# Side-chain replacements in a minibinder against a hemerythrin-like domain-containing protein

Our target is a bacterial hemerythrin-like domain-containing protein.

Target sequence: MVQQRHEIYRPTHKALRHLMYSTAHELGIANFRDDVEARDVITSLERTINRLVIHAEHENNYIHPDLEKRAPGLIAPYETDHQNDEKVYAELKRLAQEADRASGDQKVALGIELYGRFNSFVGDYLGHLVREETELQGALWDNFTDEELGAMGRRLIANIPPDQMPEFLTGVCAALNADELTGMLGRMKAMAPPETFEGVMKMAEQACTPSNFEKVRARLA

Starting binder: MKYTVQTLIEELQEVVDSSGDLDDIVEVMKRYLTHDDFKDKGFDPLSIFLLVAFVVEQLRERNR

Structure prediction before any mutation:
Amino acid sequence: MVQQRHEIYRPTHKALRHLMYSTAHELGIANFRDDVEARDVITSLERTINRLVIHAEHENNYIHPDLEKRAPGLIAPYETDHQNDEKVYAELKRLAQEADRASGDQKVALGIELYGRFNSFVGDYLGHLVREETELQGALWDNFTDEELGAMGRRLIANIPPDQMPEFLTGVCAALNADELTGMLGRMKAMAPPETFEGVMKMAEQACTPSNFEKVRARLA
Amino acid sequence: MKYTVQTLIEELQEVVDSSGDLDDIVEVMKRYLTHDDFKDKGFDPLSIFLLVAFVVEQLRERNR
């Protein structure tokens, strides 16, 4: 019998990519000459940066220490990437604050600069995510039992700030494919009280594409 | 004294129905999920988290 192994990175990274792509798109279509559009997209960017910071902190705090014990030296380049990302976040926040204070042609120019800098960051960060999903995920499978990986995952999720939890749920629903959603929602159906699961499905209907939700609903029926 | 996903959700629902305090949600989550006697260790952590996330959304709607 083939056992599925825990994937600690790929599902959450799909949600994170979805968030980054949406933010990059919003930055591109926002007209920074319009103060309301600029303020709205800057708010979205700040929310995205906060999510990225917390994501990296959780990896550093709840995955990397265990990997360092079993595979010393492996995580060092990844923590260096996270440290360098902090410098980029500071630059992005500075540009966003300058754009928020500016007006006219200067505000438009800062919007263009912010868009370019964020896209450059996303490009670099996508490579970092793939390396975690391949090299680090592989090392986790090679060095830990399924029970140990489960405990690691439980420690990680126990420390996610509650104010981010509903957005994470909707983000995962928007970012996963129908097979992944069916597996995940099916496991929830098996263990949740019926009324709780019905509520989850109502949220999923709002967050999933109509096509994915129709497939999931039919498969779980 | 049983530490299962089902009792976790039941206890979180009690927080929603009583104090409605997010700090209590955090304390219940930590007590269950990191407990050595947690019974559902083979269950996918992301699925557990998403159930908790739904309970947190219900709390936020109540407090709105």
């Amino acid at each position: 019998m083939v056992q599925q192994r825990h994937e600690i990175y790929r599902p959450t990274h799909k949600a994170l990519r979805h968030l980054m792509y949406s933010t990059a798109h919003e930055l591109g279509i926002a007209n920074f000459r319009d103060d309301v559009e600029a303020r709205d997209v800057i708010t979205s960017l700040e929310r995205t940066i906060n999510r990225l910071v917390i994501h990296a902190e959780h990896e550093n705090n709840y995955i990397h220490p265990d990997l360092e014990k079993r595979a010393p030296g492996l995580i060092a380049p990844y923590e260096t990437d996270h440290q360098n990302d902090e410098k980029v976040y500071a630059e992005l926040k500075r540009l966003a604050q300058e754009a928020d204070r500016a007006s006219g042609d200067q505000k438009v120019a800062l919007g263009i600069e912010l868009y370019g800098r964020f896209n450059s960051f996303v490009g670099d960060y996508l490579g970092h995510l793939v390396r975690e999903e391949t090299e680090l995920q592989g090392a986790l499978w090679d060095n830990f039992t399924d029970e140990e990986l489960g405990a690691m995952g439980r420690r990680l999720i126990a420390n996610i700030p509650p104010d981010q939890m509903p957005e994470f749920l909707t983000g995962v629903c928007a970012a996963l494919n129908a097979d992944e959603l069916t597996g995940m929602l099916g496991r929830m159906k098996a263990m949740a009280p019926p009324e709780t699961f019905e509520g989850v499905m109502k949220m999923a209907e709002q967050a999933c594409t109509p096509s994915n939700f129709e497939k999931v609903r039919a498969r779980l029926a | 004294m049983k530490y299962t996903v089902q009792t976790l959700i039941e206890e979180l629902q009690e927080v929603v129905d009583s104090s409605g305090d997010l700090d209590d949600i955090v304390e219940v989550m930590k007590r269950y999920l990191t407990h050595d006697d947690f019974k559902d260790k083979g269950f996918d952590p992301l699925s557990i988290f998403l159930l908790v996330a739904f309970v947190v959304e219900q709390l936020r709607e109540r407090n709105r």

Every structure and effect we discuss comes from computation, and none from experiment.

## Phe38 to Asp

Judged against the starting design, our first running best, Phe38 to Asp confers diminished predicted binding. In the binder's loop, Phe38 rests against the target's Arg154. Aspartate could in principle pair with that arginine, but the variant has no reliable bound position, which suggests that the ring's packing is more useful. We keep phenylalanine.

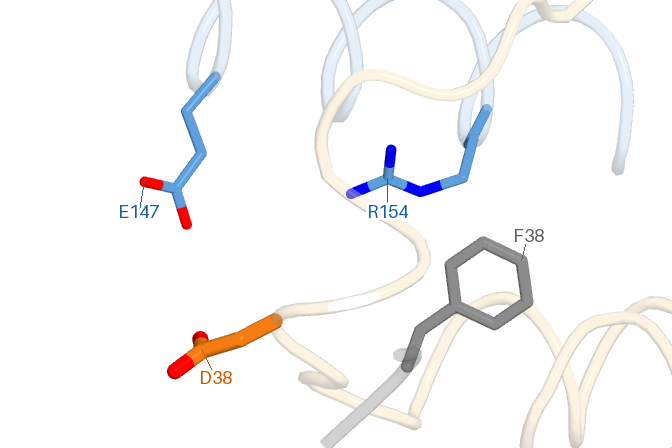
Phe38 to Asp, overlaid on the earlier pose near target Glu147 and Arg154, with the old side chain gray, the new one orange and target residues blue. Only one of the repeated predictions is pictured each time, with dashes for its possible hydrogen bonds; the text counts only contacts that most of the models share.

## Met29 to Ala, Leu33 to Glu and Thr34 to Glu

The predicted affinity of the variant with Met29 to Ala, Leu33 to Glu and Thr34 to Glu comes out far behind. On the binder's second helix, Met29 meets target Met165, Leu33 covers target Arg154, Ile157 and Ala158, and Thr34 touches target Arg155. Afterward, no convincing complex emerges. Perhaps nearby arginines cannot compensate for lost nonpolar packing. The starting design stays.

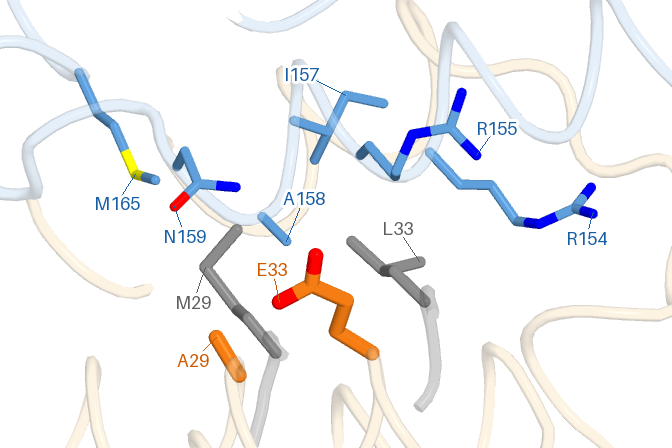
Leu33 to Glu and Met29 to Ala, with target Arg154, Ile157, Ala158 and Met165.

## Met29 to Tyr

As a result of Met29 to Tyr, predicted affinity increases. Tyrosine keeps methionine's contact with target Met165, adds target Ala158 and hydrogen-bonds to the backbone of target Ile160. A ring tipped with a hydroxyl seems to suit this mix of nonpolar surface and accessible backbone. This becomes the running best.

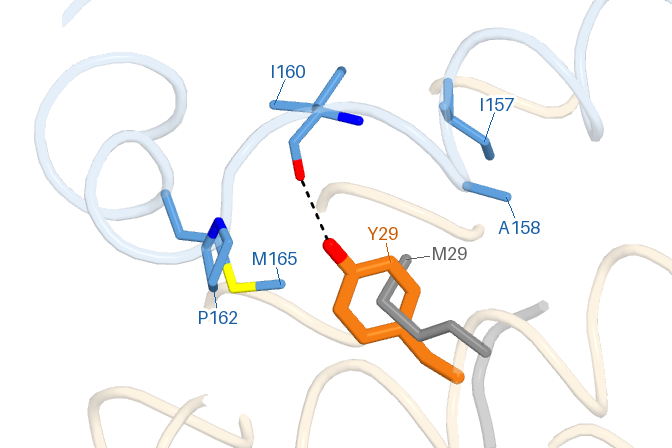
Met29 to Tyr beside target Ala158, Ile160 and Met165.

## Ile9 to Tyr and Pro45 to Asn

We modify the binder through Ile9 to Tyr and Pro45 to Asn, and its modelled affinity rises. From the first helix, Ile9 only grazes target Pro193 and Thr196. Tyrosine lies against both, reaches target Met191 and hydrogen-bonds to the threonine. At the start of the third helix, Pro45 touches target His6, Gly153, Arg154 and Ile157, whereas asparagine keeps only the glycine. Tyrosine's reach may help, but we cannot separate the replacements. Both go forward.

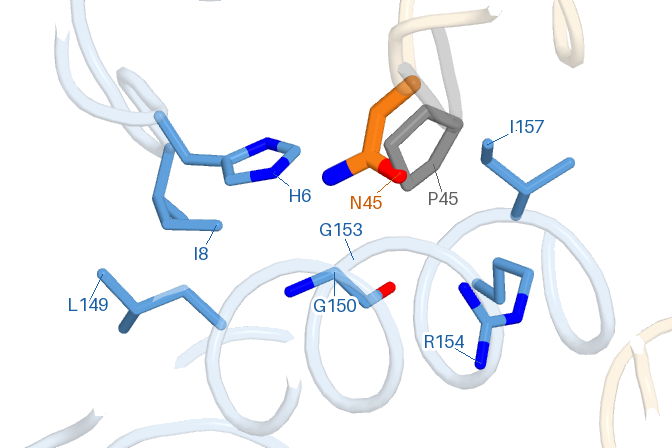
Pro45 to Asn among target His6, Gly153, Arg154 and Ile157.

## Ser47 to Asp and Phe54 to Tyr

With Ser47 to Asp and Phe54 to Tyr, the variant seems, in the prediction, to bind far less strongly than the running best. Both sit on the third helix. Aspartate trades serine's hydrogen bond to target Arg187 for a salt bridge. Tyrosine retains target Thr196, Gly199 and Val200 and adds Met203. Some packing disappears elsewhere, including binder Tyr9 against target Met191, but the contacts don't readily explain so large a drop. We discard the variant.

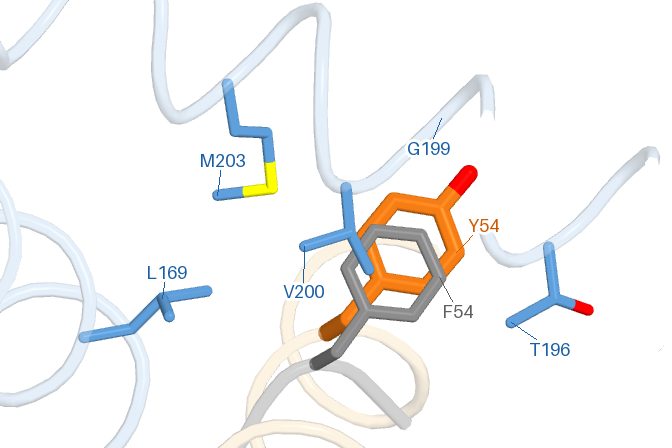
Phe54 to Tyr with target Thr196, Gly199, Val200 and Met203.

## Phe43 to Tyr, Asp44 to Ser and Ser47 to Asp

The variant with Phe43 to Tyr, Asp44 to Ser and Ser47 to Asp is expected to bind better. In the loop, Tyr43 keeps phenylalanine's contact with target Arg187 but loses target Met191. The salt bridge to that arginine moves from binder position 44 to 47, leaving Ser44 scarcely in contact. Notice that the previous variant has aspartates at both positions. One acid may suit this arginine better than two that repel each other, though other replacements cloud the comparison. We keep all three.

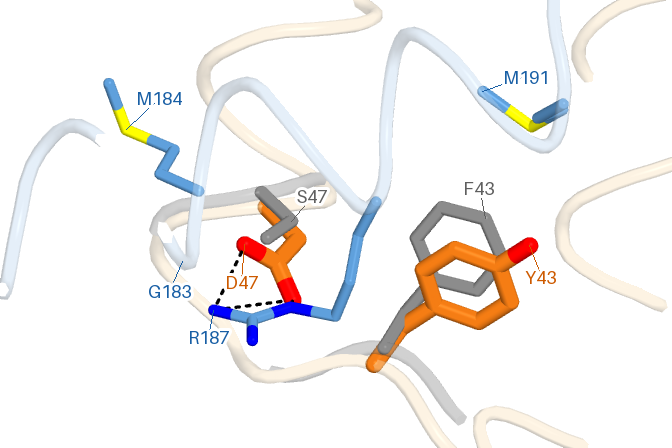
Ser47 to Asp and Phe43 to Tyr around target Arg187 and Met191.

## Leu33 to Glu, Asp47 to Asn and Val56 to Ala

Judged against the running best, Leu33 to Glu, Asp47 to Asn and Val56 to Ala confer greatly diminished predicted binding. Together they put charge where leucine covers target Ile157 and Ala158, neutralize the partner of target Arg187, and shorten a third-helix side chain touching target Pro166. The binder can no longer be placed with confidence, and any of the three could contribute. None is kept.

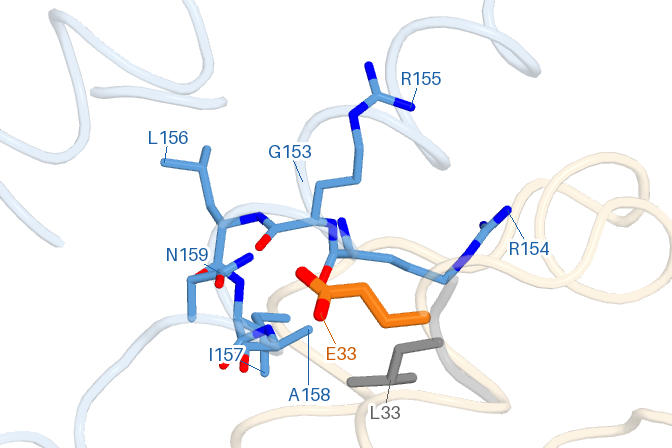
Leu33 to Glu, overlaid on the earlier pose beside target Arg154, Ile157 and Ala158.

## Tyr9 to Leu, Leu46 to Ser, Phe49 to Leu and Arg60 to Leu

With Tyr9 to Leu, Leu46 to Ser, Phe49 to Leu and Arg60 to Leu, computed affinity comes out far behind the running best. Leu9 loses the hydrogen bond to target Thr196. On the third helix, Ser46 largely gives up leucine's packing against target Pro11, Val172 and Met184. Leu49 loses target Met165 and Leu169, while position 60 still meets target Pro166. Smaller side chains plausibly leave this hydrophobic surface underfilled. The running best stands.

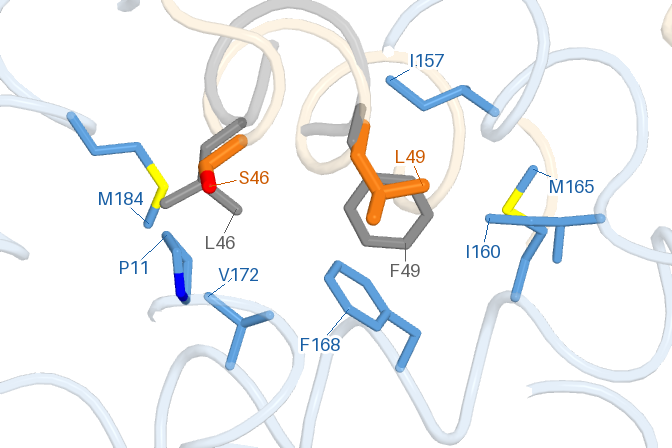
Phe49 to Leu and Leu46 to Ser with target Pro11, Met165, Phe168, Val172 and Met184.

## Leu50 to Phe

After Leu50 to Phe, predicted affinity roughly holds. On the third helix, leucine touches target Met184 and Met188, and the ring also reaches target Leu169, Leu185, Val200 and Met203. So there appears to be room, yet more contacts bring no clear gain. Leucine stays.

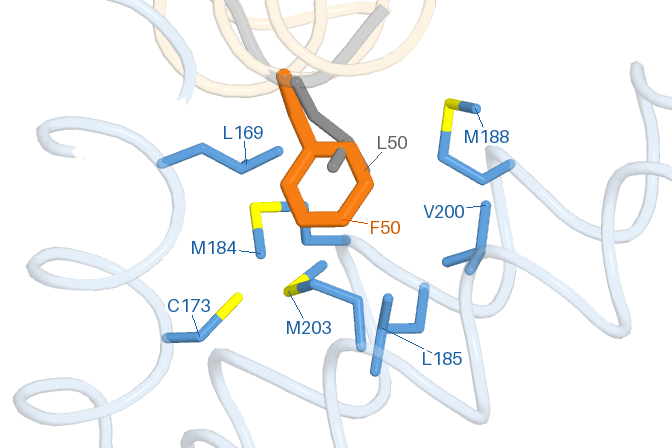
Leu50 to Phe among target Leu169, Met184, Leu185, Met188, Val200 and Met203.

## Val26 to Ala and Lys39 to Glu

Through Val26 to Ala and Lys39 to Glu, the binder's modelled affinity rises. On the second helix, alanine touches target Pro162 just as valine does, and loop position 39 makes no lasting target contact either way. Nearby, binder Tyr29 regains a hydrogen bond to the backbone of target Ile160, lost when positions 9 and 45 changed. The smaller alanine may let the helix settle differently, but the direct contacts offer no explanation. Both replacements go forward.

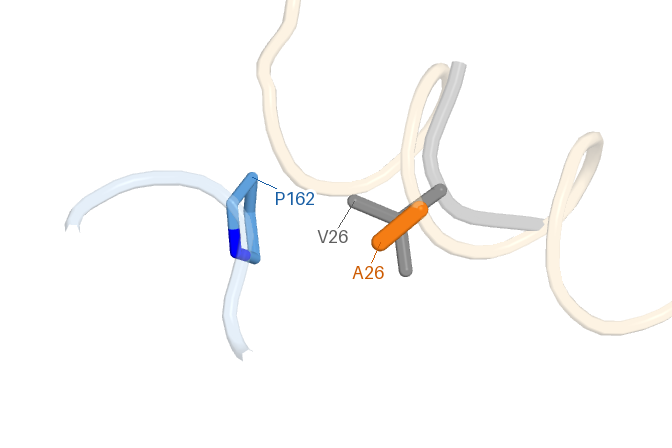
Val26 to Ala beside target Pro162.

## Tyr9 to Gln, Lys30 to Met, Leu33 to Ile and Asn45 to Ala

It seems from the model that the variant with Tyr9 to Gln, Lys30 to Met, Leu33 to Ile and Asn45 to Ala binds much less strongly. Gln9 keeps only target Pro193. Met30, like lysine, touches target Ala158, but Ile33 loses target Arg154 and Ile157. Ala45 lacks the hydrogen bond that asparagine by now makes to the backbone of target Gly150. These losses probably add up, and we keep none of the four.

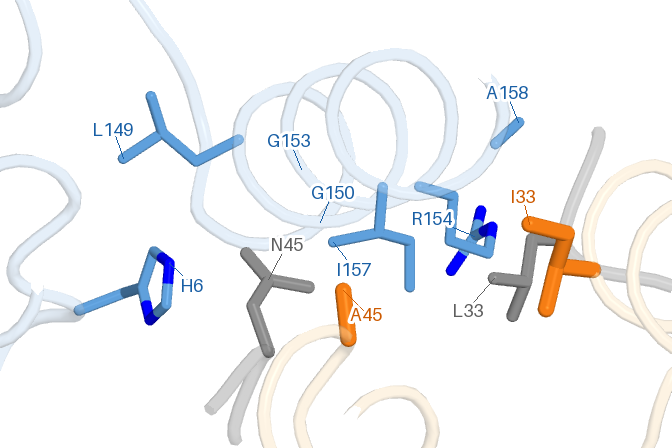
Asn45 to Ala and Leu33 to Ile with target Gly150, Arg154, Ile157 and Ala158.

## Phe54 to Tyr

The Phe54 to Tyr variant is predicted to bind about as well as the running best. Again the ring keeps target Thr196, Gly199 and Val200 and adds Met203, with no hydrogen bond. Tyrosine alone therefore looks tolerated here, hinting that the earlier drop depends on the accompanying sequence. Phenylalanine stays.

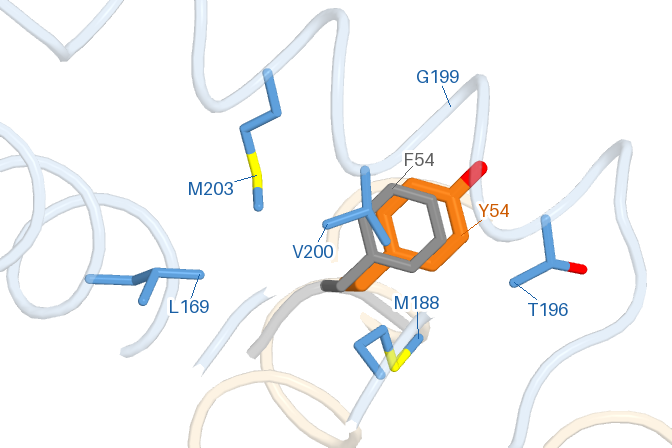
Phe54 to Tyr near target Thr196, Gly199, Val200 and Met203.

## Lys41 to Gly, Leu50 to Phe, Phe54 to Tyr and Leu59 to Trp

Judged against the running best, Lys41 to Gly, Leu50 to Phe, Phe54 to Tyr and Leu59 to Trp confer improved predicted binding. Where Leu50 now touches target Leu169 and Met184, phenylalanine adds target Cys173, Leu185, Met188, Val200 and Met203. Tyr54 leaves target Thr196 and hydrogen-bonds to the backbone of target Val200. Loop position 41 and third-helix position 59 have no stable target contact before or after. The replacements at 50 and 54, each neutral alone, may cooperate, or the other two may act indirectly. All four go forward.

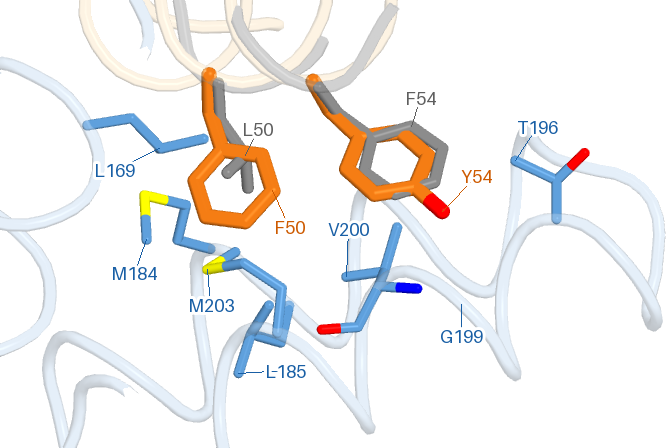
Leu50 to Phe and Phe54 to Tyr with target Leu169, Met184, Val200 and Met203.

## Gln6 to Lys and Arg60 to Ile

The computed affinity of the variant with Gln6 to Lys and Arg60 to Ile comes out about even. Either residue at first-helix position 6 merely brushes target Met191, and Ile60 loosens arginine's contact with target Pro166. Both positions look peripheral. The running best is unchanged.

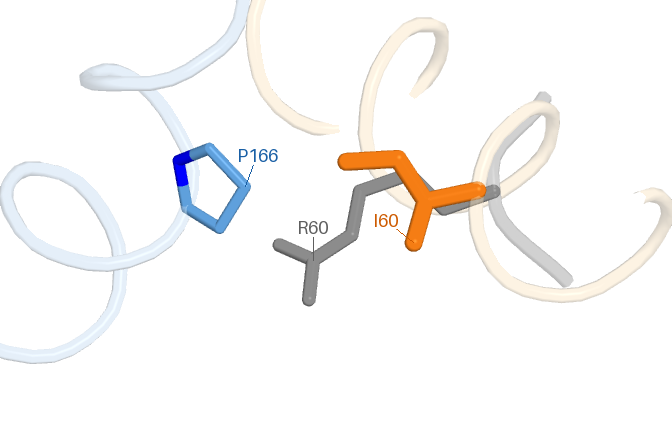
Arg60 to Ile beside target Pro166.

## Phe38 to Tyr and Phe50 to Lys

As a result of Phe38 to Tyr and Phe50 to Lys, predicted affinity decreases sharply. Tyr38 preserves the contact with target Arg154. Lys50 hydrogen-bonds to the backbone of target Met184 but, of the ring's packing partners, retains only Met188. A charge in this hydrophobic pocket is the likelier cause. We keep neither.

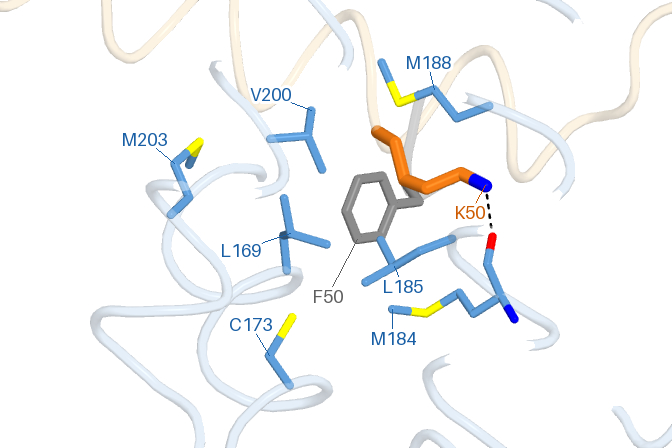
Phe50 to Lys among target Leu169, Cys173, Met184, Met188 and Val200.

## The resulting design

Our overall best is the variant that brings in Gly41, Phe50, Tyr54 and Trp59. It also carries Tyr9, Ala26, Tyr29, Glu39, Tyr43, Ser44, Asn45 and Asp47, and is predicted to bind far better than the start.

Final binder: MKYTVQTLYEELQEVVDSSGDLDDIAEVYKRYLTHDDFEDGGYSNLDIFFLVAYVVEQWRERNR

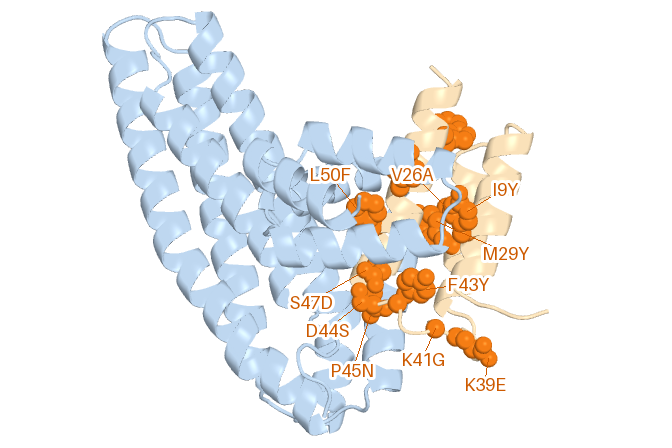
The final complex, with the target pale blue, the binder pale orange and side chains that differ from the start as orange spheres.

So what does this target want? The predictions favor a hydrophobic face on the binder's third helix, with Leu46, Phe49 and Phe50 covering the target's methionine-rich surface. They favor tyrosine where a ring can both pack and hydrogen-bond, most clearly at binder position 29 and, alongside other replacements, at 9 and 54. The favored binder also keeps Leu33 and Phe38 against target Arg154, sets Asn45 by the backbone of target Gly150, and offers target Arg187 a single acid, Asp47.

The predictions argue against aspartate at binder position 38. With less certainty, since these come in combinations, they also disfavor glutamate at 33, lysine at 50, acids at both 44 and 47, and smaller side chains in place of Tyr9, Leu46 and Phe49.